# Antibody Fv contacts with a cyanobacterial DUF29 protein

Target, a DUF29 domain-containing protein from Cyanophyceae (possibly one domain of it): MEELLILKELLHEGKVSEALELVEELEEMSKSDKLNKIFSYGIIVLLHLIKRAAEKRSTKSWETSIFNSVKQIQRTNQRPKGKGYYLQEDELLETLEDAYESALRKAALEAFEGGYTADELCNLVNQDAVIREAMDLILGREN

Starting antibody Fv: VH: QVQLLESGAELARPGASVKLSCKASGYTSTGPISQWVRQRPGQGLEWIGAIHINFGATRYSQKFKGKATLTADTSSSTASMQLSSLASEDSAVYYCARERALWFYWGQGTSVTVSS VL: DIQMTQSPSSLSASLGGKVTITCKANQDISKLIAWYQHKPGKGPRLLIYYASTLLSGISSRFSGSGSGRDYSFSISNLEPEDAATYYCLQGYTQLFTFGGGTKLEIK

Structure prediction before any mutation:
Amino acid sequence: MEELLILKELLHEGKVSEALELVEELEEMSKSDKLNKIFSYGIIVLLHLIKRAAEKRSTKSWETSIFNSVKQIQRTNQRPKGKGYYLQEDELLETLEDAYESALRKAALEAFEGGYTADELCNLVNQDAVIREAMDLILGREN
Amino acid sequence: QVQLLESGAELARPGASVKLSCKASGYTSTGPISQWVRQRPGQGLEWIGAIHINFGATRYSQKFKGKATLTADTSSSTASMQLSSLASEDSAVYYCARERALWFYWGQGTSVTVSS
Amino acid sequence: DIQMTQSPSSLSASLGGKVTITCKANQDISKLIAWYQHKPGKGPRLLIYYASTLLSGISSRFSGSGSGRDYSFSISNLEPEDAATYYCLQGYTQLFTFGGGTKLEIK
């Protein structure tokens, strides 16, 4: 990784301030990678919750996809050695809100054998209820 | 963080129309649902309607159908509400908001005054 | 449309006291209800969502409870800054509805 070689060189040259700036950049890149993973799994969770709400049914396949994707989000969000979470609750919510449009577009292709546009599905499914259910699953909150 | 830039105060005559705008900026400006609420003097908050900026899907309170028309410009992340056939009861503060799972991120409000 | 009956319409209470405000829906709203504080000249501020979940950064003096059609919101250890109008908002449908509001005065 070129950045680690640069970091070593800065430390060898005694450029501590520049080395610290590079460390901050690397930490931000690592958080960004976690966010992107959570976003991608979030699309899968939301997709199936949207289909379930719209079609008023579920399948073992959909429930498995939800469960597995929720677990991946939880694992991705947990810092090592019990040091908390990469995304706090409000950041997680923001990530799911950003993922919702993608999930809705995918659901429109799949729900009712593609019988609805995303616009029509948007009005059929309560976005706030779907996102709340996803948040509850990820945070381990049951109602 | 989201910043909501609202159009300025409006003074209108009965029967006229006004158009209020609300532009979202910042990292989460892609949150797509613009919500609209009013408060008449001495009254509570009333939900008017919502528009999905990217899909153009609209929902209106039954009270405001025919009174309010919501439009959106995806390229500028701007939602607008036109109030038509203004009457004195339409004098109010109008809020735009961005929804996050029942979390309305609110503007400061835009005053509309209808005087005869 | 879902109707939210909020009561009382006004309250007066002493510093350090406790108040309770209720909202009753005309149908089951499955805890999809939020509570807002509104002060003149400012946009409303979210306090509680999902009936009982306190928003991060909001004082634990605020609490919410309820299920089905019946929901409650309470403020304990009242402070002068709590003087405001409080609203419930149902989000069970995409046709949102506010309660009528409760004006709280601190005497």

The site was largely helical and acidic. One stretch of the target presented Asp90, Glu94, Glu97, Asp98 and Glu101, with Leu93 among them. A second ran from Ala118 through Cys122 and a short loop at Val125 and Asn126 to Asp128 and Arg132. Residues are numbered sequentially along each chain, not by an antibody scheme.

Every structure and outcome here was computed, and none was measured in a lab. Each step was made on the best design so far and compared with it.

## The light-chain edge and the acidic helix

Step 1 was light-chain Y49F + G91D, and the model output was greatly impaired binding. Light-chain Tyr49, a framework residue, had grazed target Glu89, while Gly91 in CDR-L3 lay just against target Asn126. The variant had no reliable pose. Losing the hydroxyl may have mattered, as may adding a carboxylate near an acidic surface. The pair was dropped.

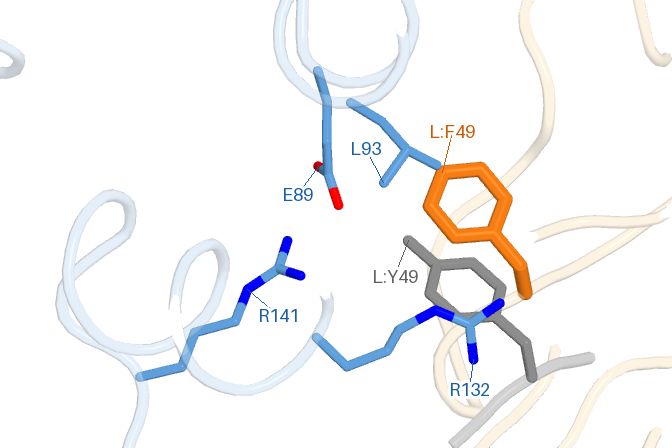
Light-chain Y49F near target Glu89 and Leu93, with the old side chain in gray, the new one in orange and target residues in blue. Dashes in these pictures mark polar contacts in a single prediction; the text follows the consensus of the predictions, so the two can differ.

Step 2, heavy-chain R100H + W103N, was predicted to hold the target far more weakly and was discarded. In CDR-H3, Arg100 had formed salt bridges with target Glu94 and Glu97, and Trp103 had rested against target Asp90 and Leu93. Histidine is shorter and mostly neutral, and asparagine offers little nonpolar surface. Either change could explain why the model no longer placed the antibody with confidence.

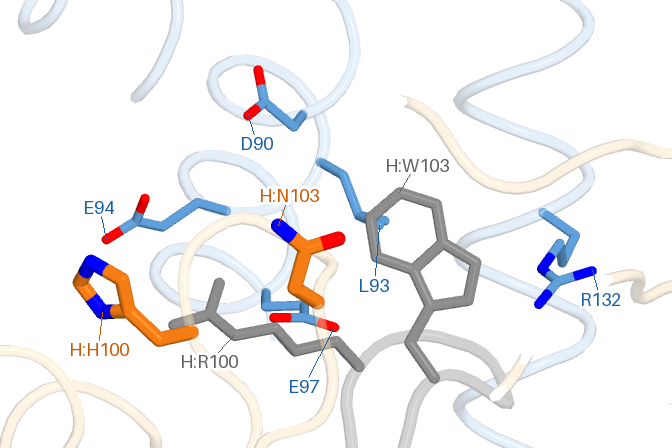
Heavy-chain R100H + W103N laid onto the earlier design's pose, near target Asp90, Leu93, Glu94 and Glu97.

In step 3, heavy-chain H52I + light-chain G91S strongly destabilized the modelled complex and was not kept. Heavy-chain His52 in CDR-H2 had lain against target Cys122, and isoleucine swapped its flat, polar ring for a branched hydrocarbon. Serine added a side chain where light-chain Gly91 approached target Asn126. Without a dependable pose, the two effects could not be separated.

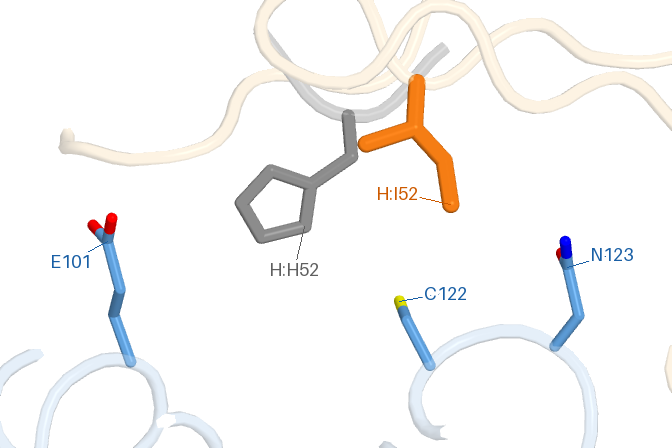
Heavy-chain H52I near target Glu101, Cys122 and Asn123.

## CDR-H2 and CDR-H3 against the helices

Step 4, heavy-chain T28A + N54D, seemed to diminish predicted affinity and was set aside. Thr28 in CDR-H1 had made no lasting contact, whereas Asn54 in CDR-H2 had hydrogen-bonded to target Glu101. Aspartate has a similar shape but replaces a hydrogen-bond donor with a negative charge. Repulsion from target Glu101 was a plausible cause, although the variant's placement was uncertain.

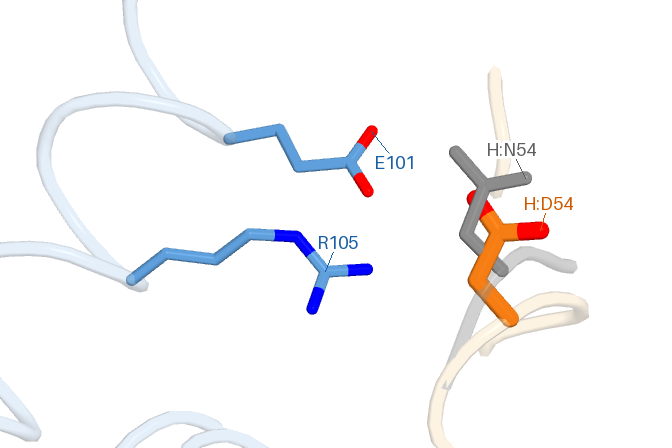
Heavy-chain N54D near target Glu101 and Arg105.

For step 5, heavy-chain A57S + R100K, the model indicated impaired binding, and neither replacement was retained. Ala57 in CDR-H2 had lightly touched target Asp119, Cys122 and Asn123, and serine made that spot more polar. Lysine preserved the charge of Arg100 but lacked the broad guanidinium group that can engage neighbouring carboxylates. No reliable pose emerged to show which mattered.

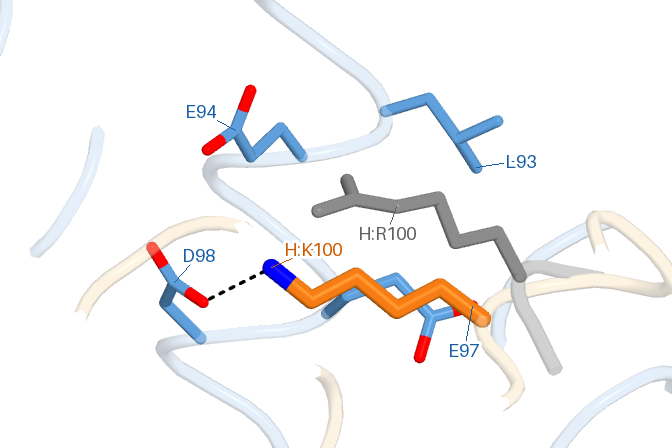
Heavy-chain R100K near target Glu94, Glu97 and Asp98.

With step 6, heavy-chain F55Y + light-chain Y49F, the target was expected to be held much more weakly. Heavy-chain Phe55 in CDR-H2 had sat among target Glu101, Leu104, Arg105, Ala118, Asp119 and Cys122, where an added hydroxyl may have been hard to accommodate. However, light-chain Y49F had also featured in the large loss of step 1 and might have contributed. The variant had no trustworthy pose and was dropped.

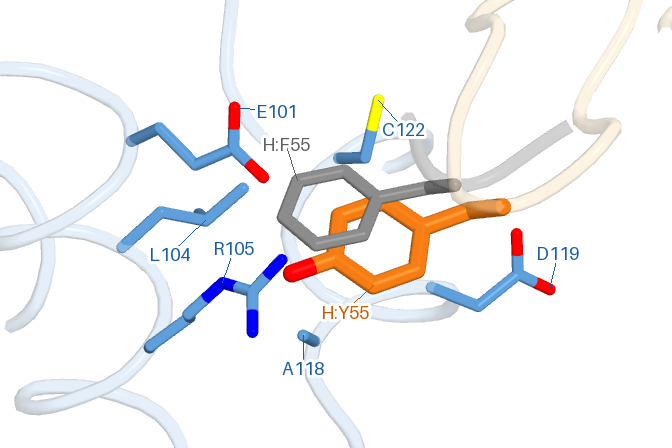
Heavy-chain F55Y among target Glu101, Leu104, Arg105, Ala118, Asp119 and Cys122.

Step 7, heavy-chain A57R + A101L, severely destabilized the computed complex and was rejected. Ala101 in CDR-H3 had nestled against target Leu93 while its backbone hydrogen-bonded to target Glu97. Ala57 had skimmed the surface around target Cys122. Both replacements put large side chains at close approaches, so crowding was a reasonable suspect, though the model could not settle on a pose.

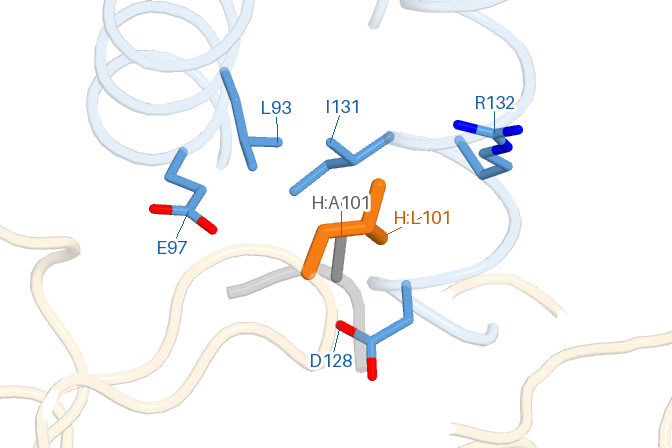
Heavy-chain A101L near target Leu93, Glu97, Asp128 and Ile131.

Step 8, heavy-chain L102I alone, appeared to lower predicted affinity, so leucine stayed. Leu102 in CDR-H3 had leaned on target Asp128, and the variant could not be placed confidently. Isoleucine is the same size but branches next to the backbone, which suggested that side-chain shape or loop conformation mattered here.

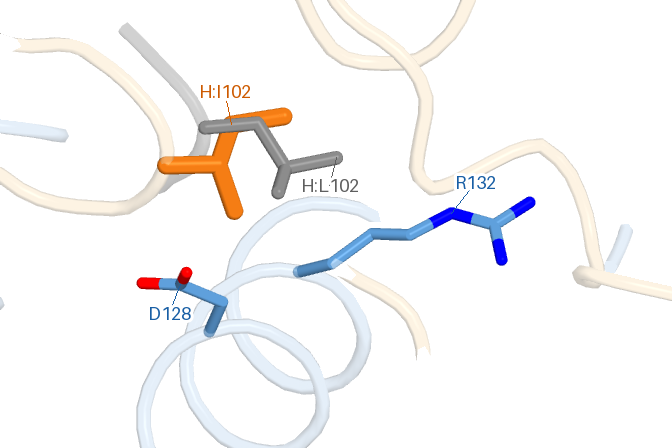
Heavy-chain L102I near target Asp128 and Arg132.

## Around target Arg132, Cys122 and Asp90

Model output for step 9, heavy-chain I33T + light-chain S30D, was improved binding. Light-chain Ser30 in CDR-L1 had had no steady partner, but Asp30 formed a salt bridge and a backbone hydrogen bond with target Arg132. Heavy-chain Ile33 in CDR-H1 had brushed target Gln127, a contact that threonine did not maintain. The new charge pair was the likelier source of the gain, though it was not tested alone. This variant became the best design so far.

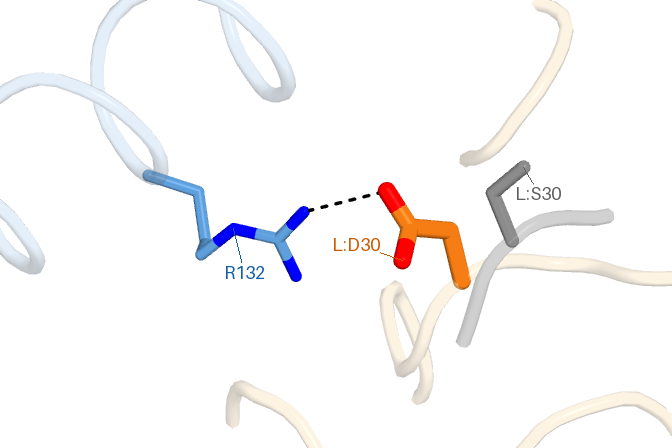
Light-chain S30D beside target Arg132.

Step 10, heavy-chain F55L + E99Q, was predicted to hold the target more tightly. Leu55 kept the packing against target Ala118, Asp119 and Cys122 but gave up that against Glu101, Leu104 and Arg105, while heavy-chain His52 gained contact with target Glu101. In CDR-H3, Glu99 had sat close to the like charge of target Asp128, whereas neutral Gln99 lightly touched target Gln127 and Asp128. Relief of that repulsion, a better fit in CDR-H2, or both could have helped. Both replacements were carried forward.

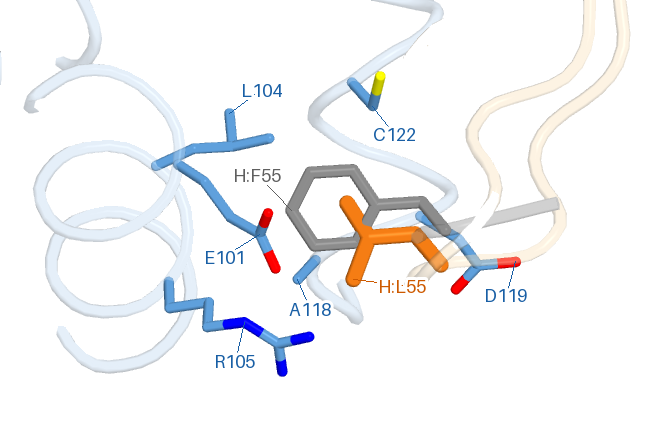
Heavy-chain F55L near target Glu101, Leu104, Ala118, Asp119 and Cys122.

In step 11, heavy-chain S29A + light-chain Y49Q greatly destabilized the predicted complex and was not adopted. By then, light-chain Tyr49 hydrogen-bonded to target Asp90 and lay against Leu93, but Gln49 only grazed target Asp128. Heavy-chain Ala29 in CDR-H1 lost the serine's faint contact with target Asp98.

Elsewhere, light-chain Leu32 came off target Arg132, light-chain Gln94 traded a hydrogen bond to the backbone of target Cys122 for one to that of Gln127, and heavy-chain Trp103 met target Asp90. These scattered changes suggested that the whole Fv had shifted.

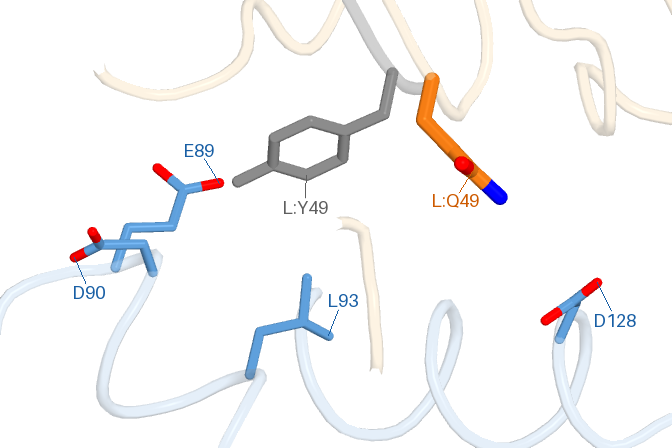
Light-chain Y49Q near target Asp90, Leu93 and Asp128.

Step 12, heavy-chain L55W + light-chain Y92N, seemed to cut computed affinity sharply and was discarded. Tryptophan may have been too bulky for the place heavy-chain Leu55 occupied against target Ala118, Asp119 and Cys122. Light-chain Tyr92 in CDR-L3 had made a backbone hydrogen bond with target Asn126. Asparagine could in principle keep that bond, but removing the ring may have altered the loop. No reliable pose was available to decide.

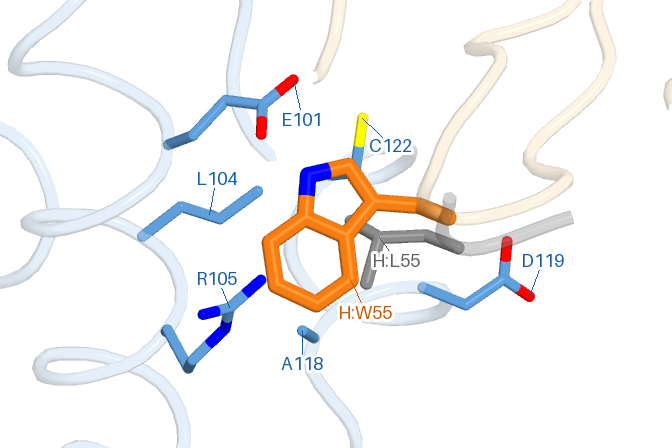
Heavy-chain L55W near target Leu104, Ala118, Asp119 and Cys122.

## The interface rim and the heavy-chain loops

For step 13, heavy-chain L102F + light-chain Y49V, the model gave essentially unaltered binding, and the best design so far stood. Heavy-chain Leu102 no longer had a steady contact, and phenylalanine just reached target Asp128. Light-chain Val49 lost the tyrosine's contacts with target Asp90 and Leu93. Meanwhile, light-chain Ser56 hydrogen-bonded to target Asp90 and heavy-chain Arg59 settled against target Asn123, perhaps compensating. The tyrosine was thus replaceable, at least in this combination.

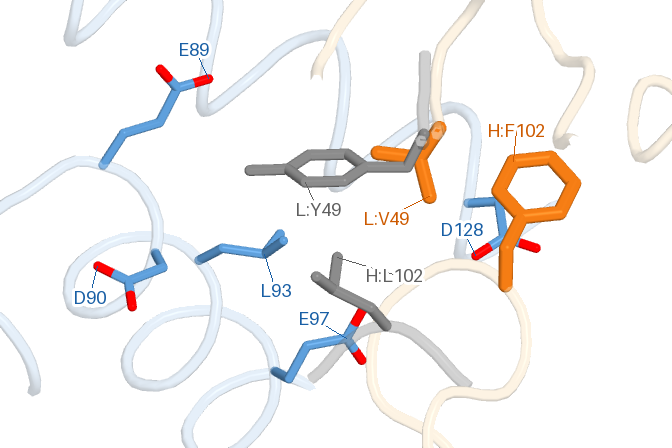
Light-chain Y49V + heavy-chain L102F near target Asp90, Leu93 and Asp128.

With step 14, heavy-chain T30S, the target was expected to be held about equally tightly, and threonine was kept. Thr30 in CDR-H1 had made no persistent contact, and serine only brushed target Asp98, consistent with a peripheral position indifferent to one methyl group. The hydrogen bond from light-chain Ser56 to target Asp90 appeared again.

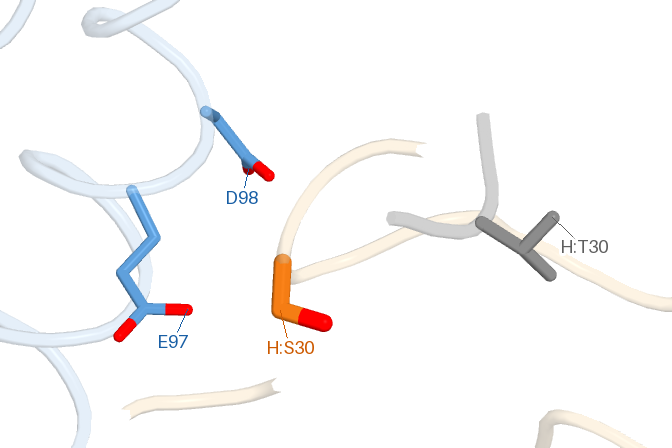
Heavy-chain T30S near target Glu97 and Asp98, with the old binder laid onto the new pose.

Step 15, heavy-chain L55H + A57I, strongly destabilized the modelled complex and was dropped. Leu55 and Ala57 had both packed against target Asp119 and Cys122, with Leu55 also covering target Ala118. A polar ring at one position and a larger, branched side chain at the other may have spoiled this shared fit, but the pose was too uncertain to tell.

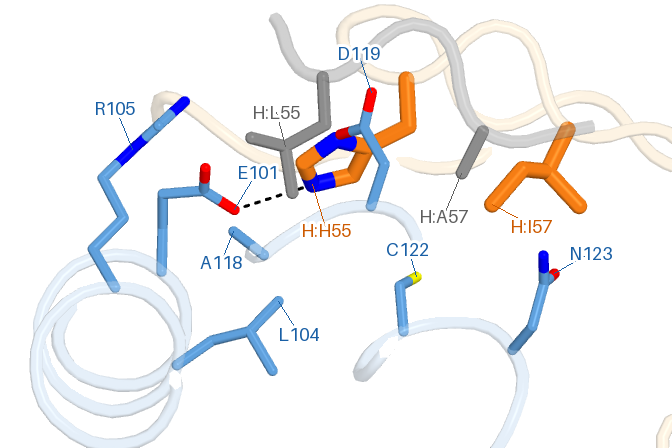
Heavy-chain L55H + A57I near target Ala118, Asp119, Cys122 and Asn123.

Step 16, heavy-chain N54L + F104I, appeared to reduce predicted affinity greatly and was not retained. Leucine could not supply the hydrogen bond that Asn54 had made to target Glu101. As in step 4, removing that donor coincided with a loss and an unreliable pose. Phe104 in CDR-H3 had no steady target contact, though an indirect effect of isoleucine remained possible.

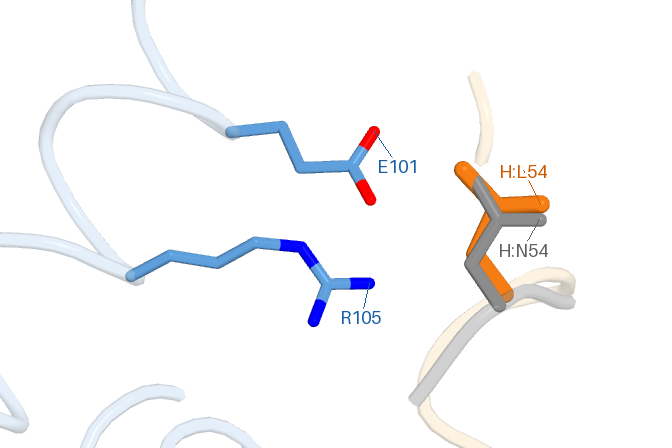
Heavy-chain N54L near target Glu101 and Arg105.

Model output for step 17, heavy-chain F104G, was improved binding, and the replacement was kept. Neither phenylalanine nor glycine touched the target consistently. Light-chain Ser56 gained its hydrogen bond to target Asp90, but it had done so in steps 13 and 14 without a net benefit, so the contacts did not explain the gain. Glycine may have let CDR-H3 settle differently.

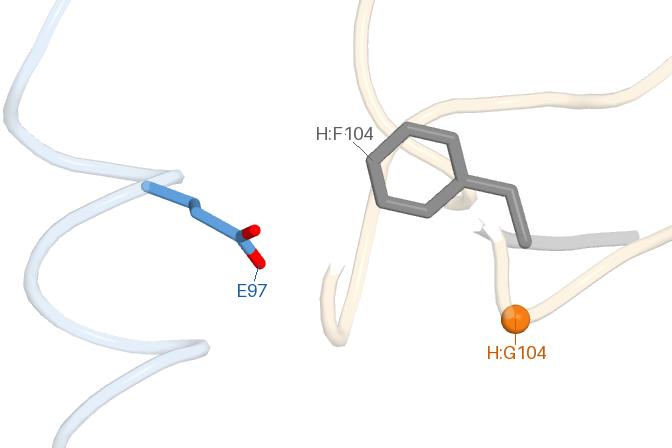
Heavy-chain F104G near target Glu97.

## The whole interface

The overall best design came from step 17 and carried heavy-chain I33T + F55L + E99Q + F104G with light-chain S30D. Its interface was modelled with confidence, and its predicted binding was far better than at the start.

Final design: VH: QVQLLESGAELARPGASVKLSCKASGYTSTGPTSQWVRQRPGQGLEWIGAIHINLGATRYSQKFKGKATLTADTSSSTASMQLSSLASEDSAVYYCARQRALWGYWGQGTSVTVSS VL: DIQMTQSPSSLSASLGGKVTITCKANQDIDKLIAWYQHKPGKGPRLLIYYASTLLSGISSRFSGSGSGRDYSFSISNLEPEDAATYYCLQGYTQLFTFGGGTKLEIK

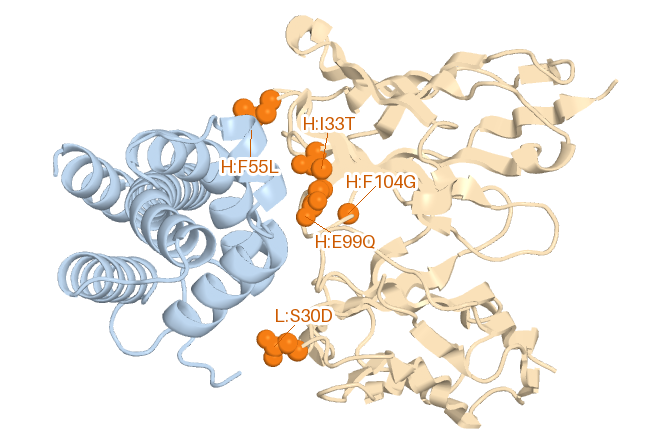
The final complex, with the target in pale blue, the binder in pale orange and side chains that differ from the start as orange spheres.

## What the target wants from a binder

The predictions favored matching charge locally. Heavy-chain Arg100 ended up paired with target Glu94 and Asp98, and light-chain Asp30 with target Arg132. Heavy-chain position 54 appeared to need a neutral hydrogen-bond donor for target Glu101, and the best design had uncharged glutamine at heavy-chain 99, where glutamate had faced target Asp128.

Around target Ala118, Asp119 and Cys122, the predictions favored compact packing from heavy-chain His52, Leu55 and Ala57, with heavy-chain Thr58 and Arg59 hydrogen-bonding to target Asn123. In CDR-H3 they favored a small Ala101, its backbone bonded to target Glu97, leucine over isoleucine at 102, and glycine at 104. Light-chain Gly91, Tyr92 and Gln94 held the target's loop around Asn126, largely through hydrogen bonds involving backbone atoms. Light-chain Leu32 and Tyr50 lay against target Arg132, Tyr49 against target Leu93, and Ser56 against target Asp90.

The predictions argued against new carboxylates beside the target's acidic residues, substitutes for heavy-chain Arg100 or Asn54, polar rings at heavy-chain 55, and extra bulk at heavy-chain 57 and 101 or light-chain 91. These cautions came from paired replacements, so each was an inference about the individual position.